# Fitting a nanobody to a guanylate cyclase domain

A phenylalanine on a β-strand, with valines and a histidine on the surrounding surface, marks the site we are considering. It belongs to a guanylate cyclase domain-containing protein from *Guillardia theta*, and our binder is a nanobody. Every structure and outcome here is a computer prediction, with nothing measured at the bench.

Target sequence: MAGKKVYPEHRDCVTIFFSDIVSFTDISSTLPPEKISDMLDRLYSRFDNITHDHAIFKVETIGDAYMAVTNLVEDQKEDHALRIAQFAKLAVQCASETLIDRDDPSKGYVQIRVGFHSGPVVANVVGSRNLRYCLFGDTVNTASRMESNSEAGRIHCSKFSADLLKSQGGESEFRITSRGVRQIKGKGDMETFWVE

Starting nanobody: QVKLQESGGGLVQPGGSLRLSCASSVPISSFEYMGWYRQAPGKQRELVAGIIGGGSTVYADSVKGRFTISRDDAKNTVFLQMNSLTTEDTAVYYCNAGLWSGGRQYSYWGQGTQVTVSS

This is the structural model for those sequences.
Amino acid sequence: MAGKKVYPEHRDCVTIFFSDIVSFTDISSTLPPEKISDMLDRLYSRFDNITHDHAIFKVETIGDAYMAVTNLVEDQKEDHALRIAQFAKLAVQCASETLIDRDDPSKGYVQIRVGFHSGPVVANVVGSRNLRYCLFGDTVNTASRMESNSEAGRIHCSKFSADLLKSQGGESEFRITSRGVRQIKGKGDMETFWVE
Amino acid sequence: QVKLQESGGGLVQPGGSLRLSCASSVPISSFEYMGWYRQAPGKQRELVAGIIGGGSTVYADSVKGRFTISRDDAKNTVFLQMNSLTTEDTAVYYCNAGLWSGGRQYSYWGQGTQVTVSS
Repeated sequence: MAGKKVYPEHRDCVTIFFSDIVSFTDISSTLPPEKISDMLDRLYSRFDNITHDHAIFKVETIGDAYMAVTNLVEDQKEDHALRIAQFAKLAVQCASETLIDRDDPSKGYVQIRVGFHSGPVVANVVGSRNLRYCLFGDTVNTASRMESNSEAGRIHCSKFSADLLKSQGGESEFRITSRGVRQIKGKGDMETFWVE
Repeated sequence: QVKLQESGGGLVQPGGSLRLSCASSVPISSFEYMGWYRQAPGKQRELVAGIIGGGSTVYADSVKGRFTISRDDAKNTVFLQMNSLTTEDTAVYYCNAGLWSGGRQYSYWGQGTQVTVSS
């Protein structure tokens, strides 16, 4: 890119978090842009503090969505799914405590839906001082599908991530419940799980 | 509309070779990433090899030294040369292409080509 050769990175298994704000289109149509920016800044500043404190790598916000990854930048082989589940629970709580409009509490609080999935990625690392990670592969797509098939205030994951979470000690902190086999667009039939 | 079409799969004996091709309906220089994935029955789809826009490559440990990914921009095609095949390489092989634009990841997949390594 900037005249330097950038070497790709392969990770055998990462855990990718996605969240999205429930009814964001409706919220954004009823509030001025500065109030939307304030809401997003308040919500995502809290997410950023949690990801920093828990050594979780924030990729980038994508509009009203948040993307974070474990076991990408730092080696976290033994707890990367657990770290994401812990973050997801805190993120749902943070959203429930974030007013849509500080000046009008009657508008209520932010709700998010959350999904995560684990698997291999290829990362293109671009730049020389301010490195940027662009993630590619099936794992990114599947994690996005876990989020889009989630529900307000809920945390949804794949079977592979549920099994990893259990193997990483997650059952001491979370209830992991099958949703059964579901048709997931672009992925076919998948068993998926709620994490509570 | 982006379309990826794999070819070159088939039946081969252990120790044999195959060359897979992935033809793109658009210039492959448009993508930041192209890769080969495989999925055996009852298993998750796994990365085999990837190539990024600068030509740098990555390989799964299980195929290093046996498989080579390459690209030919003039033919809009990405190749996977597979040598020293074993029965563990039996799977459907998928071509993937990706790019990031406007903070959004775009990902495209082919329909897959069967590779069977059997006596």

Numbering runs sequentially along each chain and follows no antibody scheme. Each round mutates the parent, the best design so far, so mutated positions always belong to the nanobody.

## Round 1: Y33W/S107D

Tyr33 in CDR1 rests against the target's Val122 and Phe136, while Ser107 in CDR3 hydrogen-bonds to target Asn141. What happens with a larger ring and an acid?

Computed binding goes down. No reliable pose emerges, so neither mutation can be singled out.

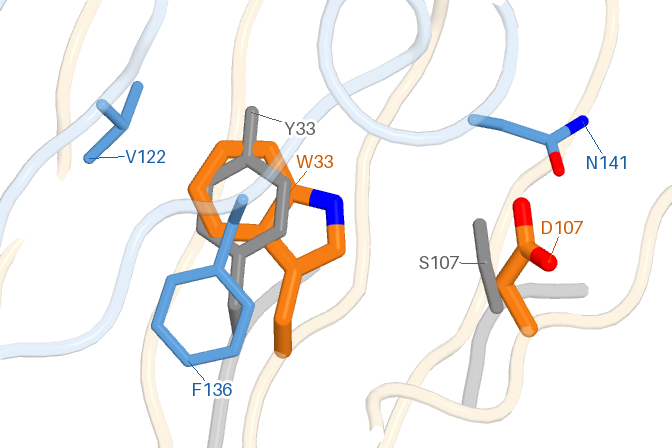
Y33W/S107D beside target Val122, Phe136 and Asn141, with old side chains gray, new ones orange and target residues blue. In every panel, a dashed line is a polar contact in that particular model; a bond that most other predictions lack is treated as absent in the text.

## Round 2: Y33L/G98Q

Tyr33 shares the target's Phe136 with CDR3's Gly98, which only grazes it. What if the first shrinks and the second grows?

The modelled interaction gets weaker, with no dependable pose. Leucine may cover less surface than the ring did, or glutamine may be too long.

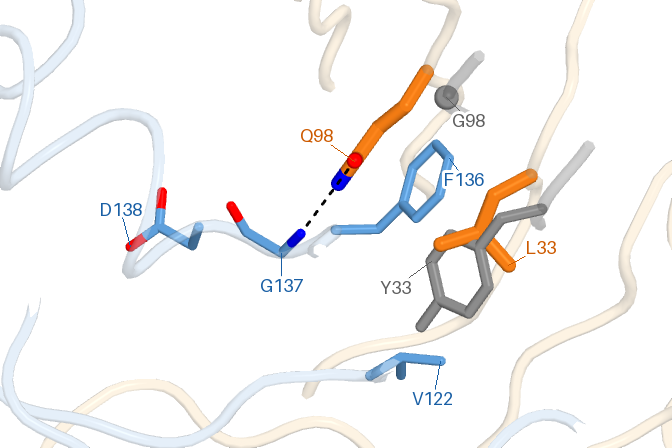
Y33L/G98Q with target Val122, Phe136, Gly137 and Asp138.

## Round 3: I52T/V58I

In CDR2, Ile52 touches target Pro8, and Val58 touches target Pro8, His10 and Val122. How does this patch take a hydroxyl and a longer branch?

The variant is predicted to bind more weakly, and its placement is uncertain. Polarity beside the proline or crowding at position 58 could be responsible.

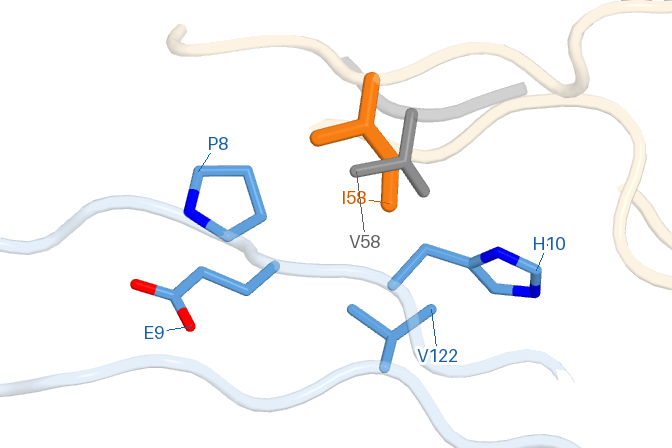
V58I with target Pro8, Glu9, His10 and Val122.

## Round 4: Y33D/G54S

Tyr33 covers target Val122 and Phe136, and CDR2's Gly54 brushes target Lys5. What do aspartate and serine do here?

They are predicted to diminish binding. The new contacts are unresolved, but a charge against two hydrophobic side chains is plausibly costly.

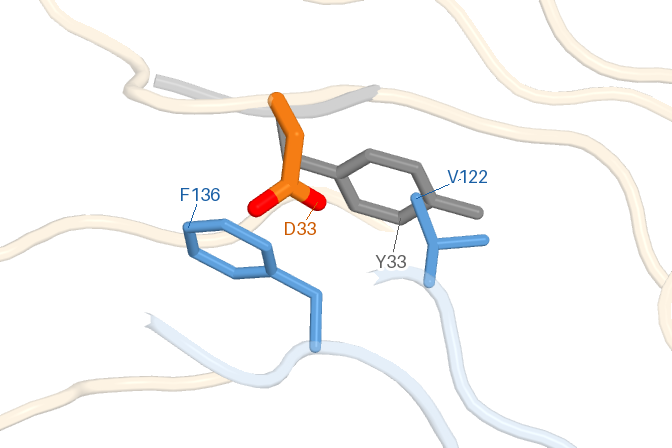
Y33D laid onto the parent's pose, with target Val122 and Phe136.

## Round 5: Y59W/L99R

CDR2's Tyr59 hardly reaches target His10, and CDR3's Leu99 hardly reaches target Phe136. Which way do larger side chains move things?

The modelled interaction weakens, and the nanobody finds no settled position. Arginine's charge may suit the phenylalanine's surroundings poorly, although this pair cannot establish that.

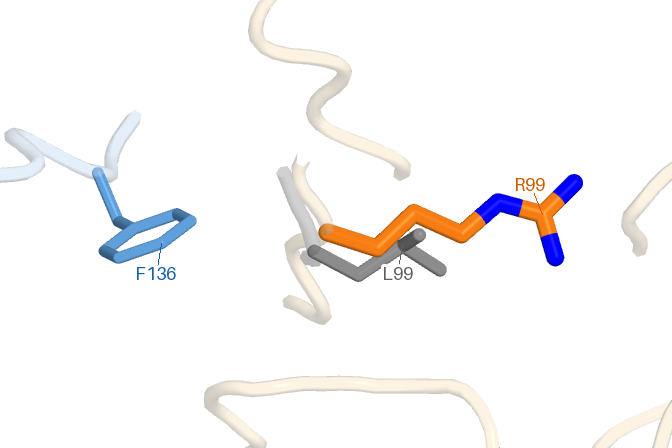
L99R beside target Phe136.

## Round 6: I52V/G98D

Ile52 lies against target Pro8, and Gly98 skims target Phe136. What comes of trimming one and giving the other a short acid?

Computed binding goes up, and this becomes the parent. Val52 keeps its contact and adds target Asn124. Asp98 presses against the phenylalanine and hydrogen-bonds to the backbone of target Gly137. A short polar side chain may anchor CDR3 where glycine offered little, though either mutation could contribute.

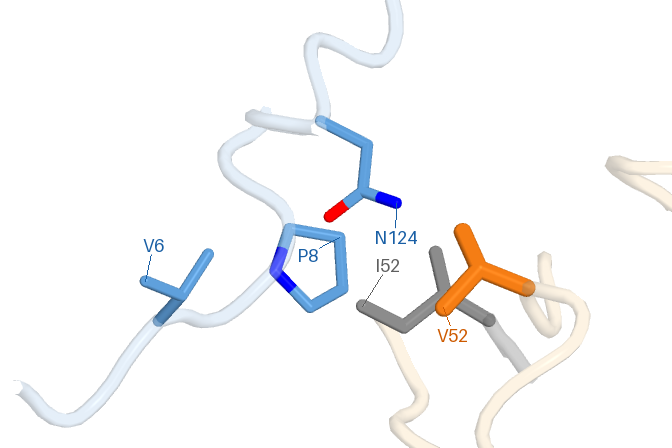
I52V with target Val6, Pro8 and Asn124.

## Round 7: V58G/D98E

Val58 now leans on target Val122, while Asp98 engages target Phe136 and Gly137. Suppose we remove the first side chain and lengthen the second?

The modelled interaction gets much weaker, leaving no trustworthy pose. Glycine presumably gives up hydrophobic contact, and glutamate may overshoot the backbone that aspartate reached.

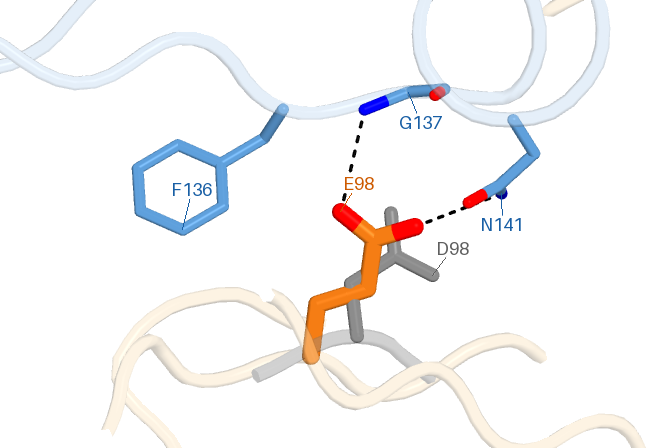
D98E with target Phe136, Gly137 and Asn141.

## Round 8: D98N/Q105F

Asp98 touches target Phe136 and bonds to Gly137. CDR3's Gln105 touches target Val140 and hydrogen-bonds to the backbone of target Leu135. How do an amide and a ring compare?

This pair is predicted to boost binding and is carried forward. Asn98 keeps the backbone bond but loses its packing. Phe105 trades glutamine's hydrogen bond for contact with target Phe136, Val140 and Asn141. Burying that surface probably repays the lost bond, though removing the charge at position 98 may also help.

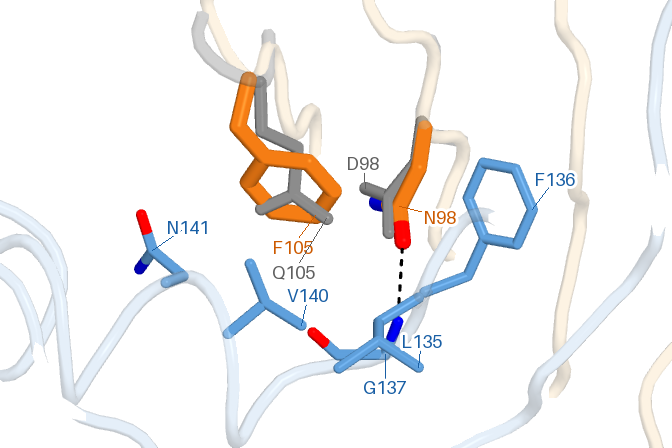
D98N/Q105F with target Leu135, Phe136, Gly137, Val140 and Asn141.

## Round 9: S56Y/T57R

In this parent, CDR2's Ser56 and Thr57 make no consistent contact with the target. What happens when both become large?

Computed binding drops steeply. No pose is reliable enough to explain why, though the loop may lack room for such bulk.

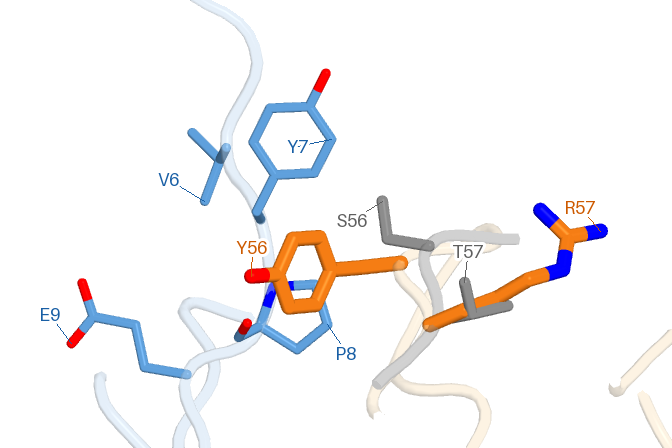
S56Y/T57R laid onto the parent's pose, with target Val6, Tyr7, Pro8 and Glu9.

## Round 10: N98W/F105D

Asn98 bonds to target Gly137, and Phe105 covers target Phe136, Val140 and Asn141. What if position 98 takes the ring and position 105 the short polar group?

The variant is predicted to bind far more weakly and cannot be placed with confidence. Tryptophan probably crowds a tight spot, while aspartate brings charge to a largely hydrophobic patch.

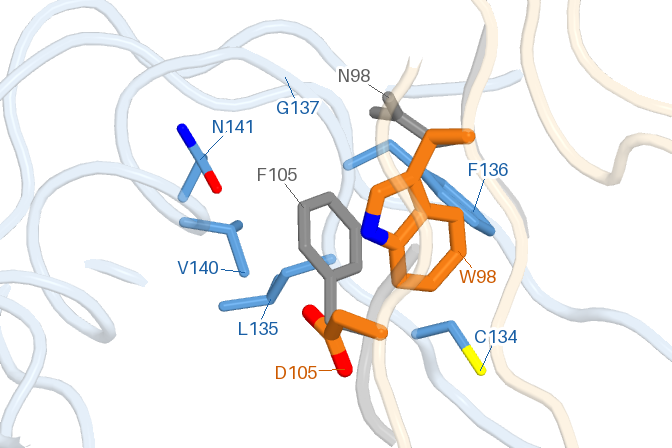
N98W/F105D laid onto the parent's pose, near target Phe136, Gly137, Val140 and Asn141.

## Round 11: V58T/R104Q

Val58 contacts target Val122, whereas CDR3's Arg104 has no regular partner on the target. What follows from swapping a methyl for a hydroxyl and dropping a charge?

Predicted binding is greatly diminished, with no clear pose. Threonine has nearly valine's shape, which suggests that polarity is unwelcome here, but an indirect role for Arg104 remains possible.

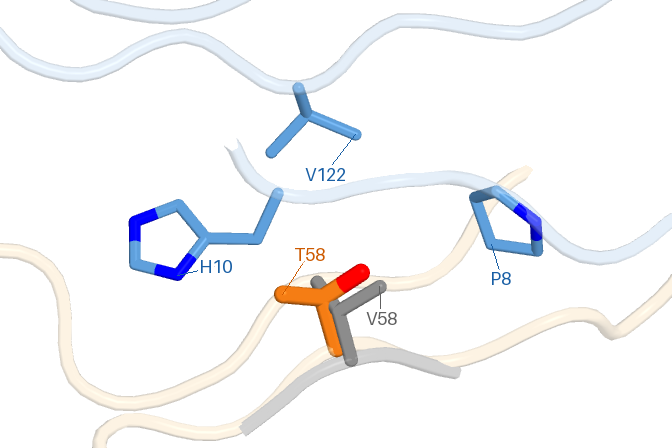
V58T laid onto the parent's pose, with target Pro8, His10 and Val122.

## Round 12: Y59F/F105Y

Tyr59 grazes target His10, and Phe105 sits on target Phe136, Val140 and Asn141. One ring loses a hydroxyl and the other gains one, so what is the balance?

Computed binding goes down sharply. Phe59 still just brushes the histidine, while Tyr105 keeps the ring's contacts and adds a hydrogen bond to the backbone of target Gly137. The nanobody's Gln44, Leu47 and Val58 even gain contacts with target Phe160, Val122 and Glu9, respectively. These contacts do not explain the loss, although stripping water from the new hydroxyl might cost more than its bond returns.

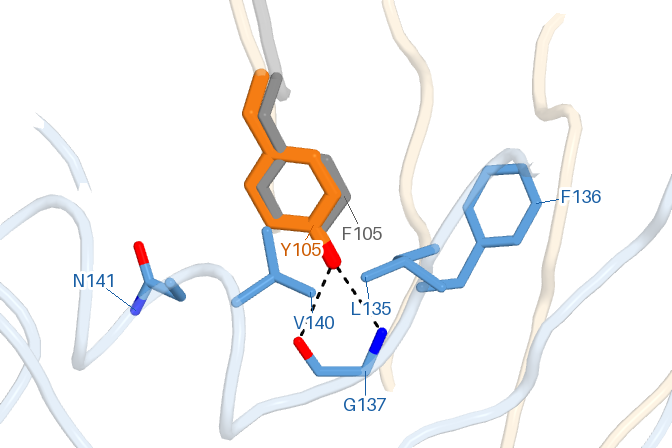
F105Y with target Leu135, Phe136, Gly137, Val140 and Asn141.

## Round 13: T57E/R104Q

Neither Thr57 nor Arg104 holds a lasting contact with the target. How does a shift toward negative charge play out?

The modelled interaction gets weaker. Glu57 skims target Pro8, Gln104 stays unengaged, and Val58 gains contact with target Glu9. The contacts offer no clear cause, but repulsion from the site's acidic residues is conceivable.

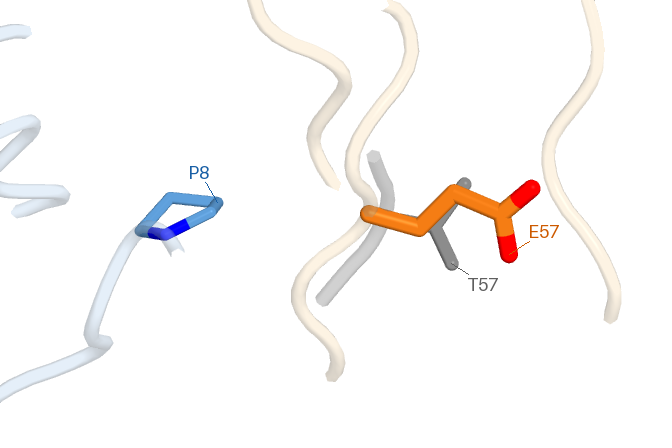
T57E beside target Pro8.

## Round 14: W100I/F105Q

CDR3's Trp100 spans target Ile62, Met67, Cys134, Phe136 and Val140 and hydrogen-bonds to the backbone of target Leu135. Phe105 covers target Phe136, Val140 and Asn141. What happens when both rings are replaced?

The nanobody is predicted to bind much more weakly. Both new residues pack against target Phe136 alone, although Gln105 regains its backbone bond and Asn98 also meets that phenylalanine. The nanobody's Glu32 loses its salt bridge to target Arg132. The shrunken hydrophobic footprint is the likely cause.

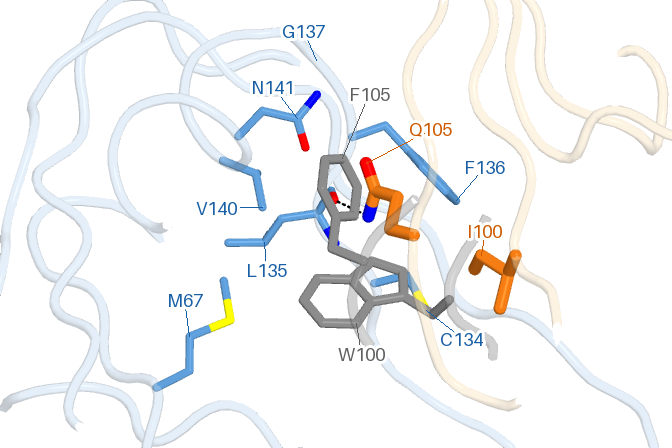
W100I/F105Q near target Met67, Cys134, Leu135, Phe136 and Val140.

## Round 15: Y59W/S107D

Tyr59 lightly touches target His10, and Ser107 has no stable contact in this parent. How do tryptophan and aspartate fare in this setting?

The variant is predicted to bind more tightly, and both mutations are kept. Trp59 hydrogen-bonds to the histidine through its own backbone. Asp107 nestles against target Asn141 and hydrogen-bonds to it, while Asn98 gains packing against target Phe136. These gains apparently outweigh repulsion between Asp107 and target Asp138. Both mutations appeared earlier in pairs that lowered computed binding, so their partners or the parent probably made the difference.

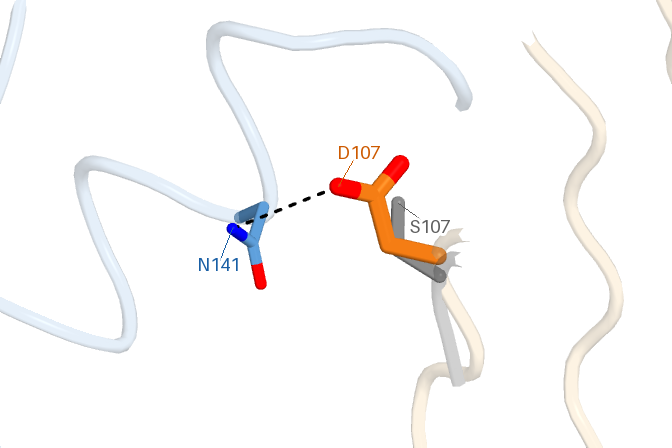
S107D beside target Asn141.

## The resulting nanobody

The best design carries I52V/Y59W/G98N/Q105F/S107D. It is predicted to bind far more tightly than the start, with a confidently modelled interface.

Final sequence: QVKLQESGGGLVQPGGSLRLSCASSVPISSFEYMGWYRQAPGKQRELVAGIVGGGSTVWADSVKGRFTISRDDAKNTVFLQMNSLTTEDTAVYYCNANLWSGGRFYDYWGQGTQVTVSS

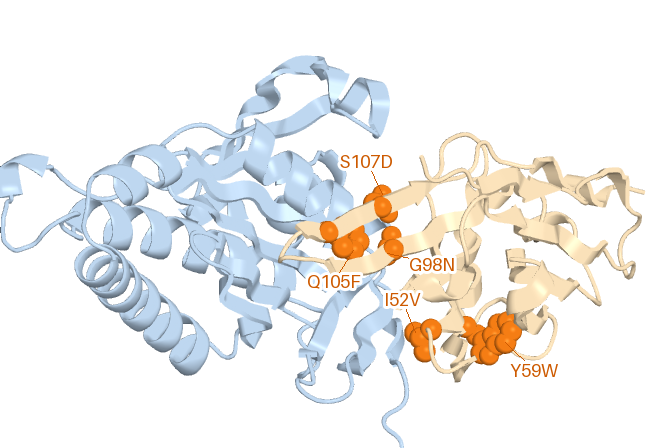
The final complex, with the target pale blue, the nanobody pale orange and side chains that differ from the start as orange spheres.

## What does this target want?

The predictions favor aromatic cover around the target's Phe136, supplied by the nanobody's Tyr33, Trp100 and Phe105. They favor short polar side chains alongside: asparagine or aspartate at position 98 for the backbone of target Gly137, and aspartate at 107 for target Asn141. The nanobody's Glu32 adds a salt bridge to target Arg132.

In CDR2, the favored design sets valines at 52 and 58 against the target patch of Pro8, Val122 and Asn124, with Trp59 beside target His10. Because mutations came in pairs, each preference is an inference.

The predictions argue against replacing Tyr33 or Trp100, long side chains at 98, polar groups at 105, added bulk at 56 and 57, and changing the size or polarity of Val58.